The starting design is a nanobody that sits with its CDR2 and CDR3 loops against an archaeal exosome protein.

Target: MVQVVSARISAIVHATENPEKVIYAMRQACPQELFQSKPERRGLRGHYGNEISTVTLSLRGRPAGLFFSHLARILPSGDRETLLNDLDTRLDEEGRLHLRLGKEQCFRGALRLKDQDPIKILVSFRKSSDPGLRLAEDIRQFLDIPLDHNGSPSDAKVR

Starting design: ELQLVESGGGLVQAGGSLTVSCAASGRTSDITAMAWSRQAPGKERELVAGITRKGRIYYADTVKGRFTISRDNAKNTLYLQMNSLKPEDTAMYYCAASLEPGGLHLPPGWYWGQGTQVTVSG

This is the structural model for those sequences.
């Protein structure tokens, strides 16, 4: 139903941080298939990468889909519920989904939605026929598998 | 620097209506989204309504159908028309604006006004 076109994962490397630790934290959000991907590091305007820089991993096509599916599976249930409730506010005018994970938590191997010092994630979806509101419903269905008539996960309305 | 000033708050009886305004000044051409948030005593701040530069609008479920957000770009003014007010709507109402691309999620780094008090008596 919803198809991921690209995913962009980025984080700030503060002057006191080791860039390799930030990259390590970013990789904790990735499935194993993507561990060999090489993030691009850039200084901010006027910086030579020696004080503040960004690291960015850009994924397209199948790798981007793998990343988003993996993220959706491993987010704690409370954070997934928060995302479902806030989803309409996390989509921009281009229909891209903006997520923020805690950089420190990712370094420790725990993925948590956090607004402070985040690993930023930007997910783009294929726009087949729908303005942004229907896209939100499709994303919500992808993230929240409805229970069947007995309260078990299934496709109770499949025909 | 971007500044936001709210006005129009006050005391109103339940079932009544009130419009609050937010005047933006400074870097107004850079604004990508504006929103109203509210905070009742002892509660966390909550997003009430928002509008993006291109006109995408969001309402919280608790106010949908009763509140209307609008924007006058010529005056750089954001409005919240609140109808059918309930005592539960009593809160300090804050105007917020973003200068960065994104949705209406209110992370750190948005600009905030000082707020205007809305009190709904029963």
């Amino acid at each position: 139903m919803v198809q991921v076109v690209s995913a962009r994962i980025s984080a700030i490397v503060h002057a006191t941080e080791n860039p390799e630790k930030v990259i390590y934290a970013m990789r904790q959000a990735c499935p194993q298939e993507l561990f060999q991907s090489k993030p691009e590091r850039r200084g901010l305007r006027g910086h030579y990468g020696n004080e503040i820089s960004t690291v960015t991993l850009s994924l397209r096509g199948r790798p981007a889909g793998l990343f988003f599916s993996h993220l959706a599976r491993i987010l704690p249930s409370g954070d997934r519920e928060t995302l479902l409730n806030d989803l309409d506010t996390r989509l921009d005018e281009e229909g891209r989904l903006h997520l923020r994970l805690g950089k420190e938590q990712c370094f420790r191997g725990a993925l948590r939605l956090k607004d402070q010092d985040p690993i930023k994630i930007l997910v783009s979806f294929r726009k087949s026929s729908d303005p942004g509101l229907r896209l939100a419903e499709d994303i919500r269905q992808f993230l929240d598998i409805p229970l069947d008539h007995n309260g078990s996960p299934s496709d109770a309305k499949v025909r | 620097e971007l500044q936001l000033v709210e006005s129009g708050g006050g005391l109103v009886q339940a079932g009544g209506s009130l419009t609050v305004s937010c005047a933006a000044s400074g870097r107004t051409s850079d604004i990508t989204a504006m929103a109203w948030s509210r905070q009742a005593p002892g509660k966390e701040r909550e997003l009430v309504a928002g509008i993006t530069r291109k006109g995408r609008i969001y309402y919280a479920d608790t106010v949908k159908g009763r509140f209307t957000i609008s924007r006058d770009n010529a005056k750089n003014t954001l409005y919240l028309q609140m109808n059918s007010l309930k005592p539960e709507d009593t809160a300090m109402y804050y105007c917020a604006a973003s200068l960065e691309p994104g949705g209406l999620h209110l992370p750190p780094g948005w600009y905030w006004g000082q707020g205007t008090q809305v009190t709904v008596s029963g």

All structures and changes in binding here are predictions, not measurements. Numbering runs sequentially along each chain and follows no antibody scheme.

In CDR2, Thr52 and the backbone of Lys54 hydrogen-bond to target Glu93, Lys54 forms a salt bridge with target Glu94, and Arg56 hydrogen-bonds to the target backbone. Binder Leu47 and Tyr58 rest on target Thr89, which also makes backbone hydrogen bonds with Leu104 and His105 of CDR3. Further along that loop, Pro107 meets target Arg100 and Pro108 meets target Asp115.

In the His105→Lys + Pro108→Tyr variant, the binder's predicted hold on the target is far weaker. His105 had packed against target Thr89, Arg90 and Asp115 and hydrogen-bonded to that aspartate, which Pro108 also touched. The variant has no reliable placement, so its new contacts are unknown, and the starting design stays.

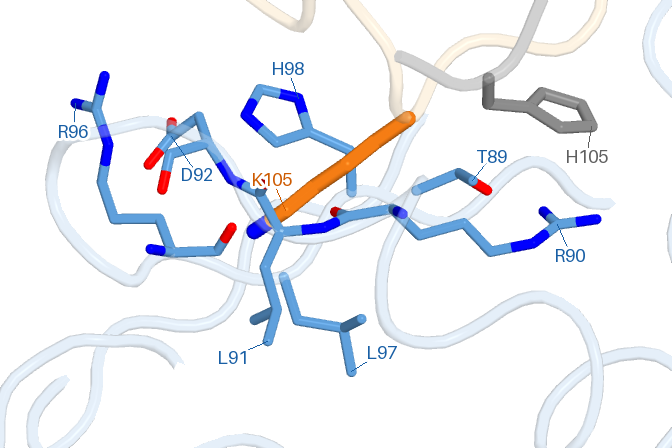
His105→Lys laid onto the earlier pose near target Thr89, Arg90 and His98, with the old side chain gray, the new one orange and target residues blue. These views use one predicted model apiece and draw its polar contacts as dashes; only those that persist from model to model count as bonds in the text.

With Pro108→Tyr alone, the binder is expected to fall far short of the starting design. Again no dependable pose emerges, even with His105 intact. A compact, rigid proline may suit the space beside target Asp115 better than a large aromatic ring.

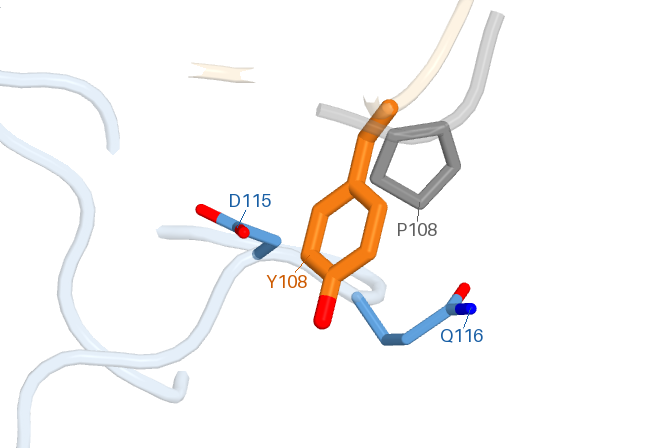
Pro108→Tyr laid onto the earlier pose beside target Asp115 and Gln116.

For the complex, Ala33→Arg in CDR1 is predicted to enhance affinity. Neither side chain keeps a steady contact with the target, and binder Leu47 loses its packing on target Thr89, so the contacts do not explain the gain. This becomes the best design so far, and Arg33 carries forward.

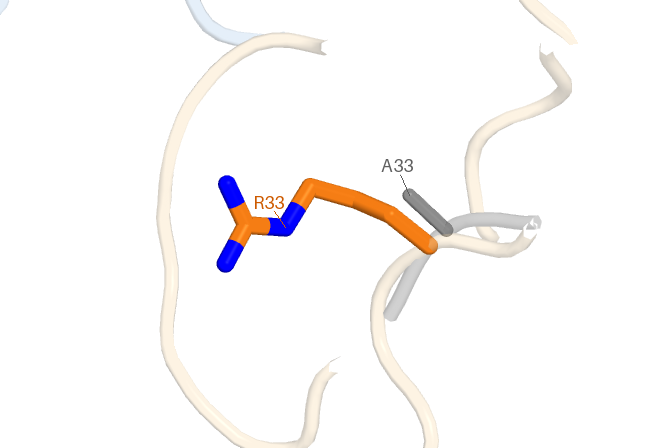
Ala33→Arg, with no target residue near enough to draw.

If the binder takes on Pro101→Glu + Gly102→His, its modelled engagement is severely impaired. Pro101 had only grazed target Arg96 and His98, and Gly102 target Asp92 and His98. The variant cannot be placed with confidence and is dropped. Proline and glycine may shape CDR3 here, though their effects are not separated.

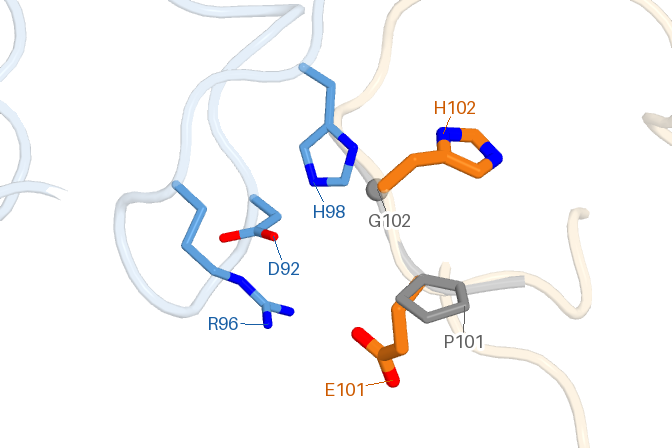
Pro101→Glu + Gly102→His near target Asp92, Arg96 and His98.

In the Arg53→Gln + Gly102→Tyr variant, the computed hold is far weaker than in the best design so far. Arg53 had merely brushed target Glu93, and the new pose is uncertain. Both variants that put a ring at binder position 102 fare badly, suggesting a need for glycine, but each carries a second replacement.

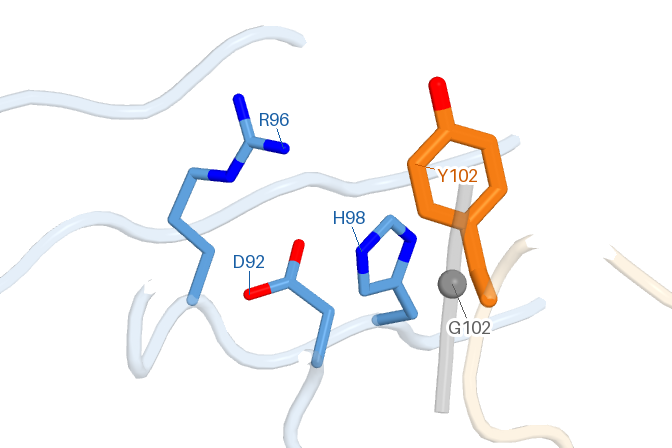
Gly102→Tyr near target Asp92, Arg96 and His98.

As long as Leu104→Arg is included, the binder is predicted to underperform the best design so far by a wide margin. Leu104 had both packed on target Thr89 and paired with its backbone. Arginine yields no trustworthy pose, perhaps because a long, charged side chain disturbs that close fit.

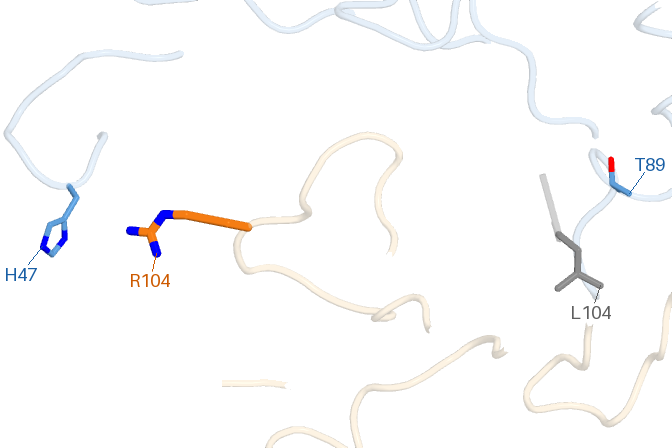
Leu104→Arg laid onto the earlier pose near target His47 and Thr89.

Ser29→Phe is roughly affinity-neutral in the modelled complex. This CDR1 position makes no lasting target contact with either side chain, which may explain its tolerance. Binder Leu104 loses its packing on target Thr89 at no evident cost. Ser29 stays.

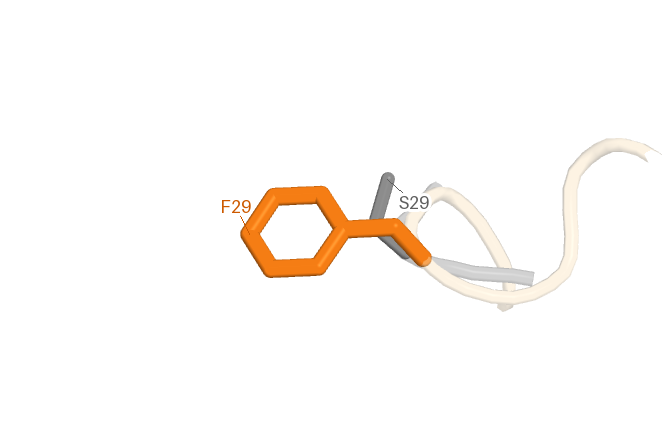
Ser29→Phe, with no target residue close enough to show.

If the binder takes on Pro107→Glu, its engagement is expected to improve. In the best design so far, proline lies against target Arg100 and Asp115; glutamate keeps only the arginine contact. An acid plausibly suits that positive neighbour, although no salt bridge appears in this variant. Glu107 is kept.

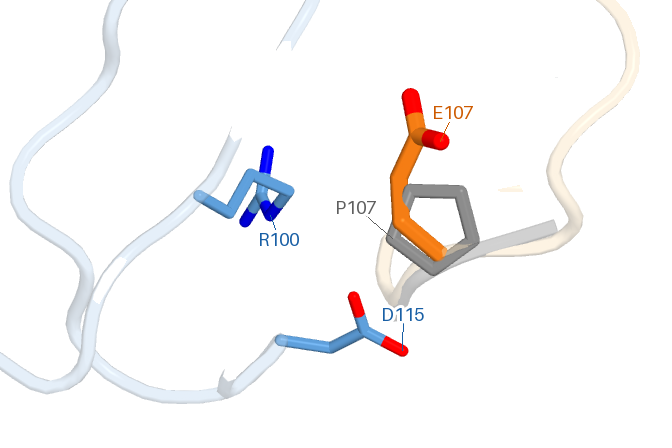
Pro107→Glu beside target Arg100 and Asp115.

In the Arg56→Leu + Tyr58→Phe variant, the predicted hold is stronger. Arg56's hydrogen bonds to the backbone of target Asp88 and Leu91 give way to leucine packing on target Glu93. Phe58 retains tyrosine's contact with target Thr89 and adds target Asp88. Nonpolar side chains may fit well against the carbon portions of these polar residues. Neither replacement is isolated, and both carry forward.

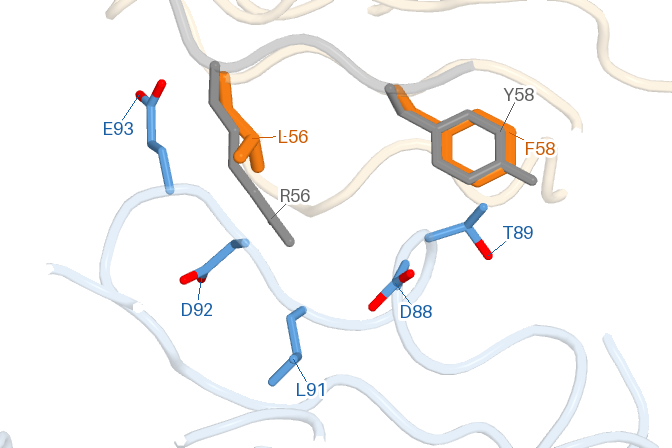
Arg56→Leu + Tyr58→Phe among target Asp88, Thr89, Leu91 and Glu93.

With His105→Arg + Glu107→Gly included, the binder is expected to bind far less well than the best design so far. Arg105 keeps the backbone bond to target Thr89 and gains salt bridges with target Asp86 and Asp115, but brings its charge close to target Arg90 and Arg100. Gly107 scarcely reaches target Arg100, and Phe58 leaves target Asp88. Repulsion and lost packing may outweigh the new bridges.

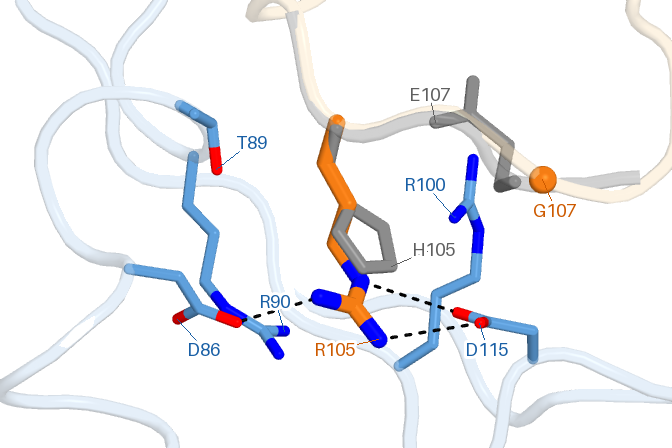
His105→Arg + Glu107→Gly among target Asp86, Thr89, Arg90, Arg100 and Asp115.

For the complex, Glu107→Lys + Pro108→His sharply reduces predicted affinity. Glu107 had rested on target Arg100, and Pro108 on target Asp115 and Gln116; the variant has no convincing pose. Lysine may repel the arginine, but replacing Pro108 has already proved costly by itself, so charge need not be the cause.

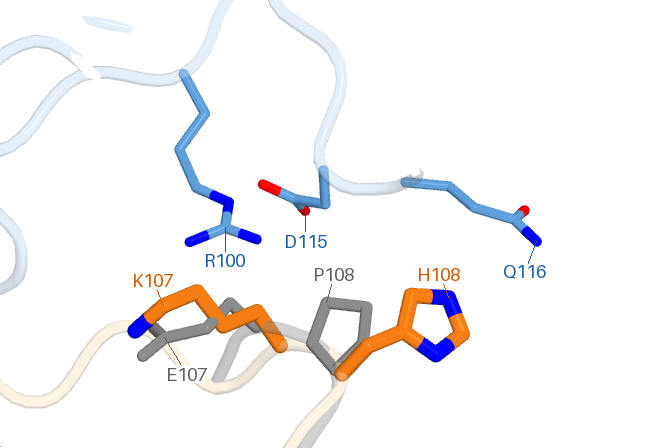
Glu107→Lys + Pro108→His near target Arg100, Asp115 and Gln116.

If the binder takes on Pro101→Ser, its computed engagement is about preserved. Either residue only skims target His98. Proline therefore seems dispensable here, which points to the glutamate or to Gly102→His in the earlier paired loss. Pro101 stays.

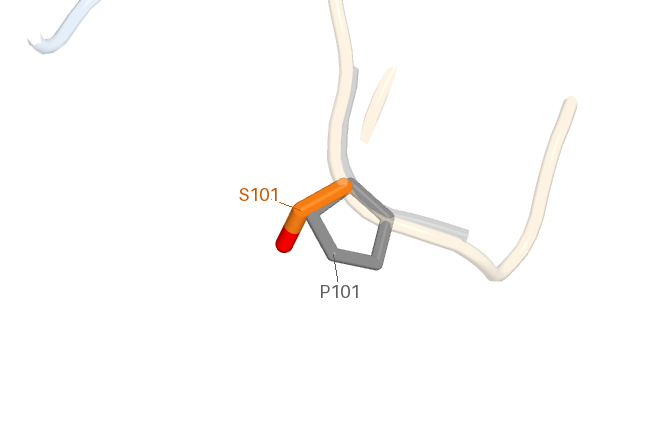
Pro101→Ser, shown without target residues.

In the Gly103→Glu variant, the modelled hold is far weaker. Glycine had made only faint contact with target Thr89, Leu91, Asp92 and His98, and glutamate leaves the binder without a reliable pose. It may crowd this spot or be repelled by target Asp92.

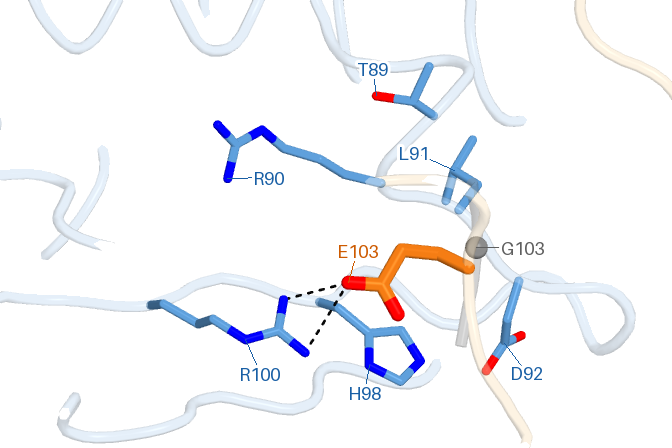
Gly103→Glu near target Thr89, Arg90, Asp92 and His98.

As long as Glu107→Ser is included, the binder is predicted to track the best design so far closely. Serine still packs against target Arg100 and adds target Asp115, while binder Glu100 gains a salt bridge with target Lys120. A negative charge at 107 thus seems optional, though the new contacts may be compensating. Glu107 remains.

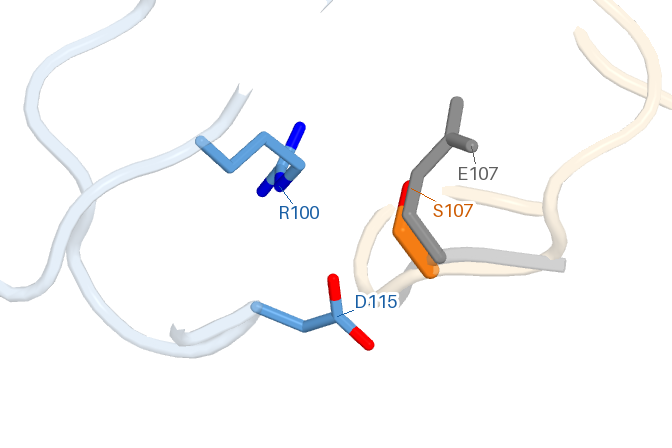
Glu107→Ser beside target Arg100 and Asp115.

Leu56→Asp is an affinity-reducing change in the computed complex. Leucine's packing on target Glu93 is exchanged for a negative charge close to that same acid. Repulsion is the likely reason, and Leu56 stays.

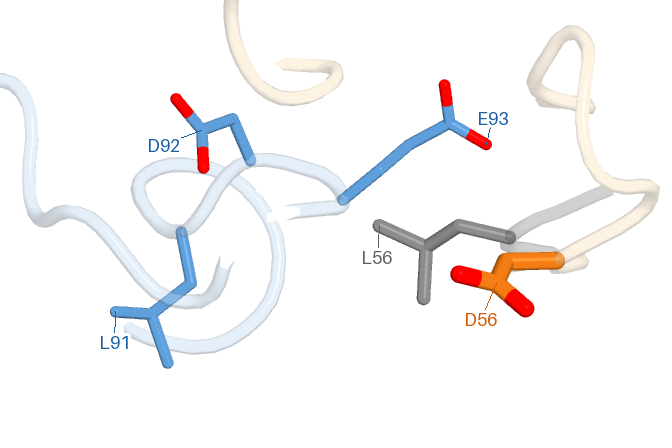
Leu56→Asp near target Leu91, Asp92 and Glu93.

If the binder takes on Gly55→Pro + Gly103→Pro, its predicted engagement is enhanced. Position 55 gives up a faint touch on target Glu93, while Pro103 packs against target Arg90, Asp92 and His98, where glycine offered little. Leu56 also gains target Asp92, and Glu107 now forms a salt bridge with target Arg100. The contacts point toward Pro103, but either proline could help by stiffening its loop, and neither is tested alone. Both are kept.

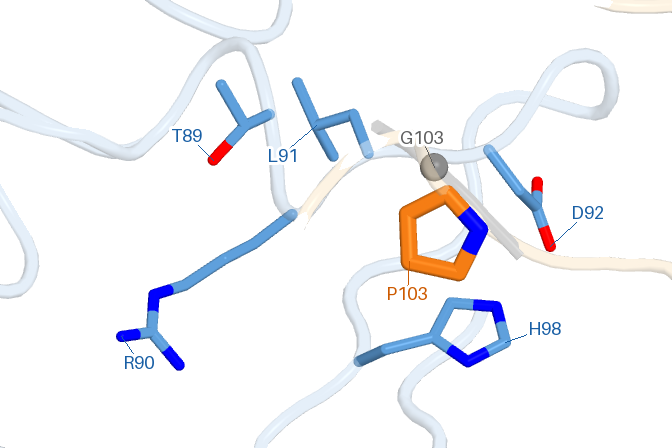
Gly103→Pro among target Thr89, Arg90, Asp92 and His98.

In the Phe58→Leu variant, the predicted hold is essentially unchanged. Leucine covers target Asp88 and Thr89 as phenylalanine does, although binder Leu47 loses the contact with target Thr89 that it had regained. An aromatic ring appears unnecessary here. Phe58 stays.

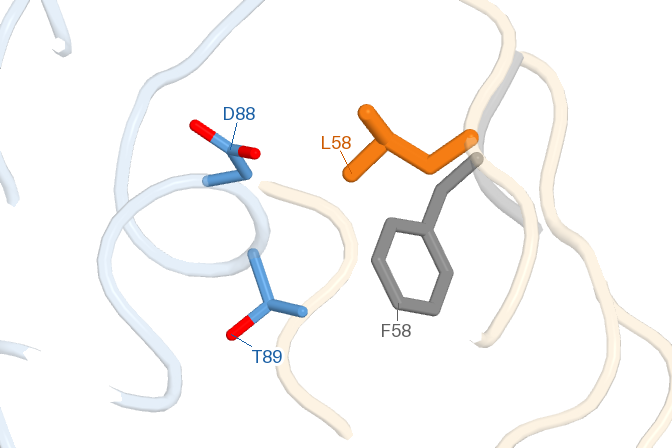
Phe58→Leu against target Asp88 and Thr89.

The best design overall carries Ala33→Arg + Gly55→Pro + Arg56→Leu + Tyr58→Phe + Gly103→Pro + Pro107→Glu. It is predicted to bind far better than the starting design, and its interface is modelled with confidence.

Final design: ELQLVESGGGLVQAGGSLTVSCAASGRTSDITRMAWSRQAPGKERELVAGITRKPLIFYADTVKGRFTISRDNAKNTLYLQMNSLKPEDTAMYYCAASLEPGPLHLEPGWYWGQGTQVTVSG

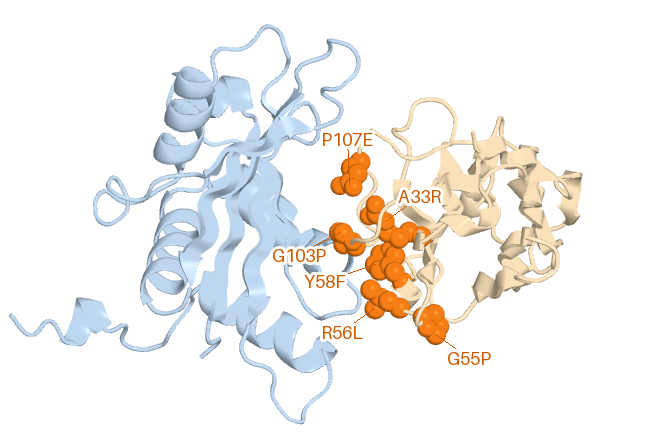
The final complex, with the target pale blue, the binder pale orange and the replaced side chains as orange spheres.

The predictions favor a binder that fits closely along target Asp88 to Glu94 and reaches target His98, Arg100 and Asp115. In CDR2, that means keeping Thr52 and Lys54 as polar partners for target Glu93 and Glu94, with nonpolar side chains nearby: leucine at 56 and phenylalanine or leucine at 58. In CDR3, Leu104 and His105 pair with the backbone of target Thr89, glutamate or serine at 107 meets target Arg100, and Pro108 rests on target Asp115. Prolines at binder positions 55 and 103 are favored as a pair, and Arg33 helps for reasons the contacts leave open.

The predictions disfavor acids at binder positions 56 and 103, beside the target's acidic loop, as well as arginine at 104 and tyrosine at 108. Rings at 102 and lysine or arginine at 105 also look risky, though that evidence comes only from paired replacements.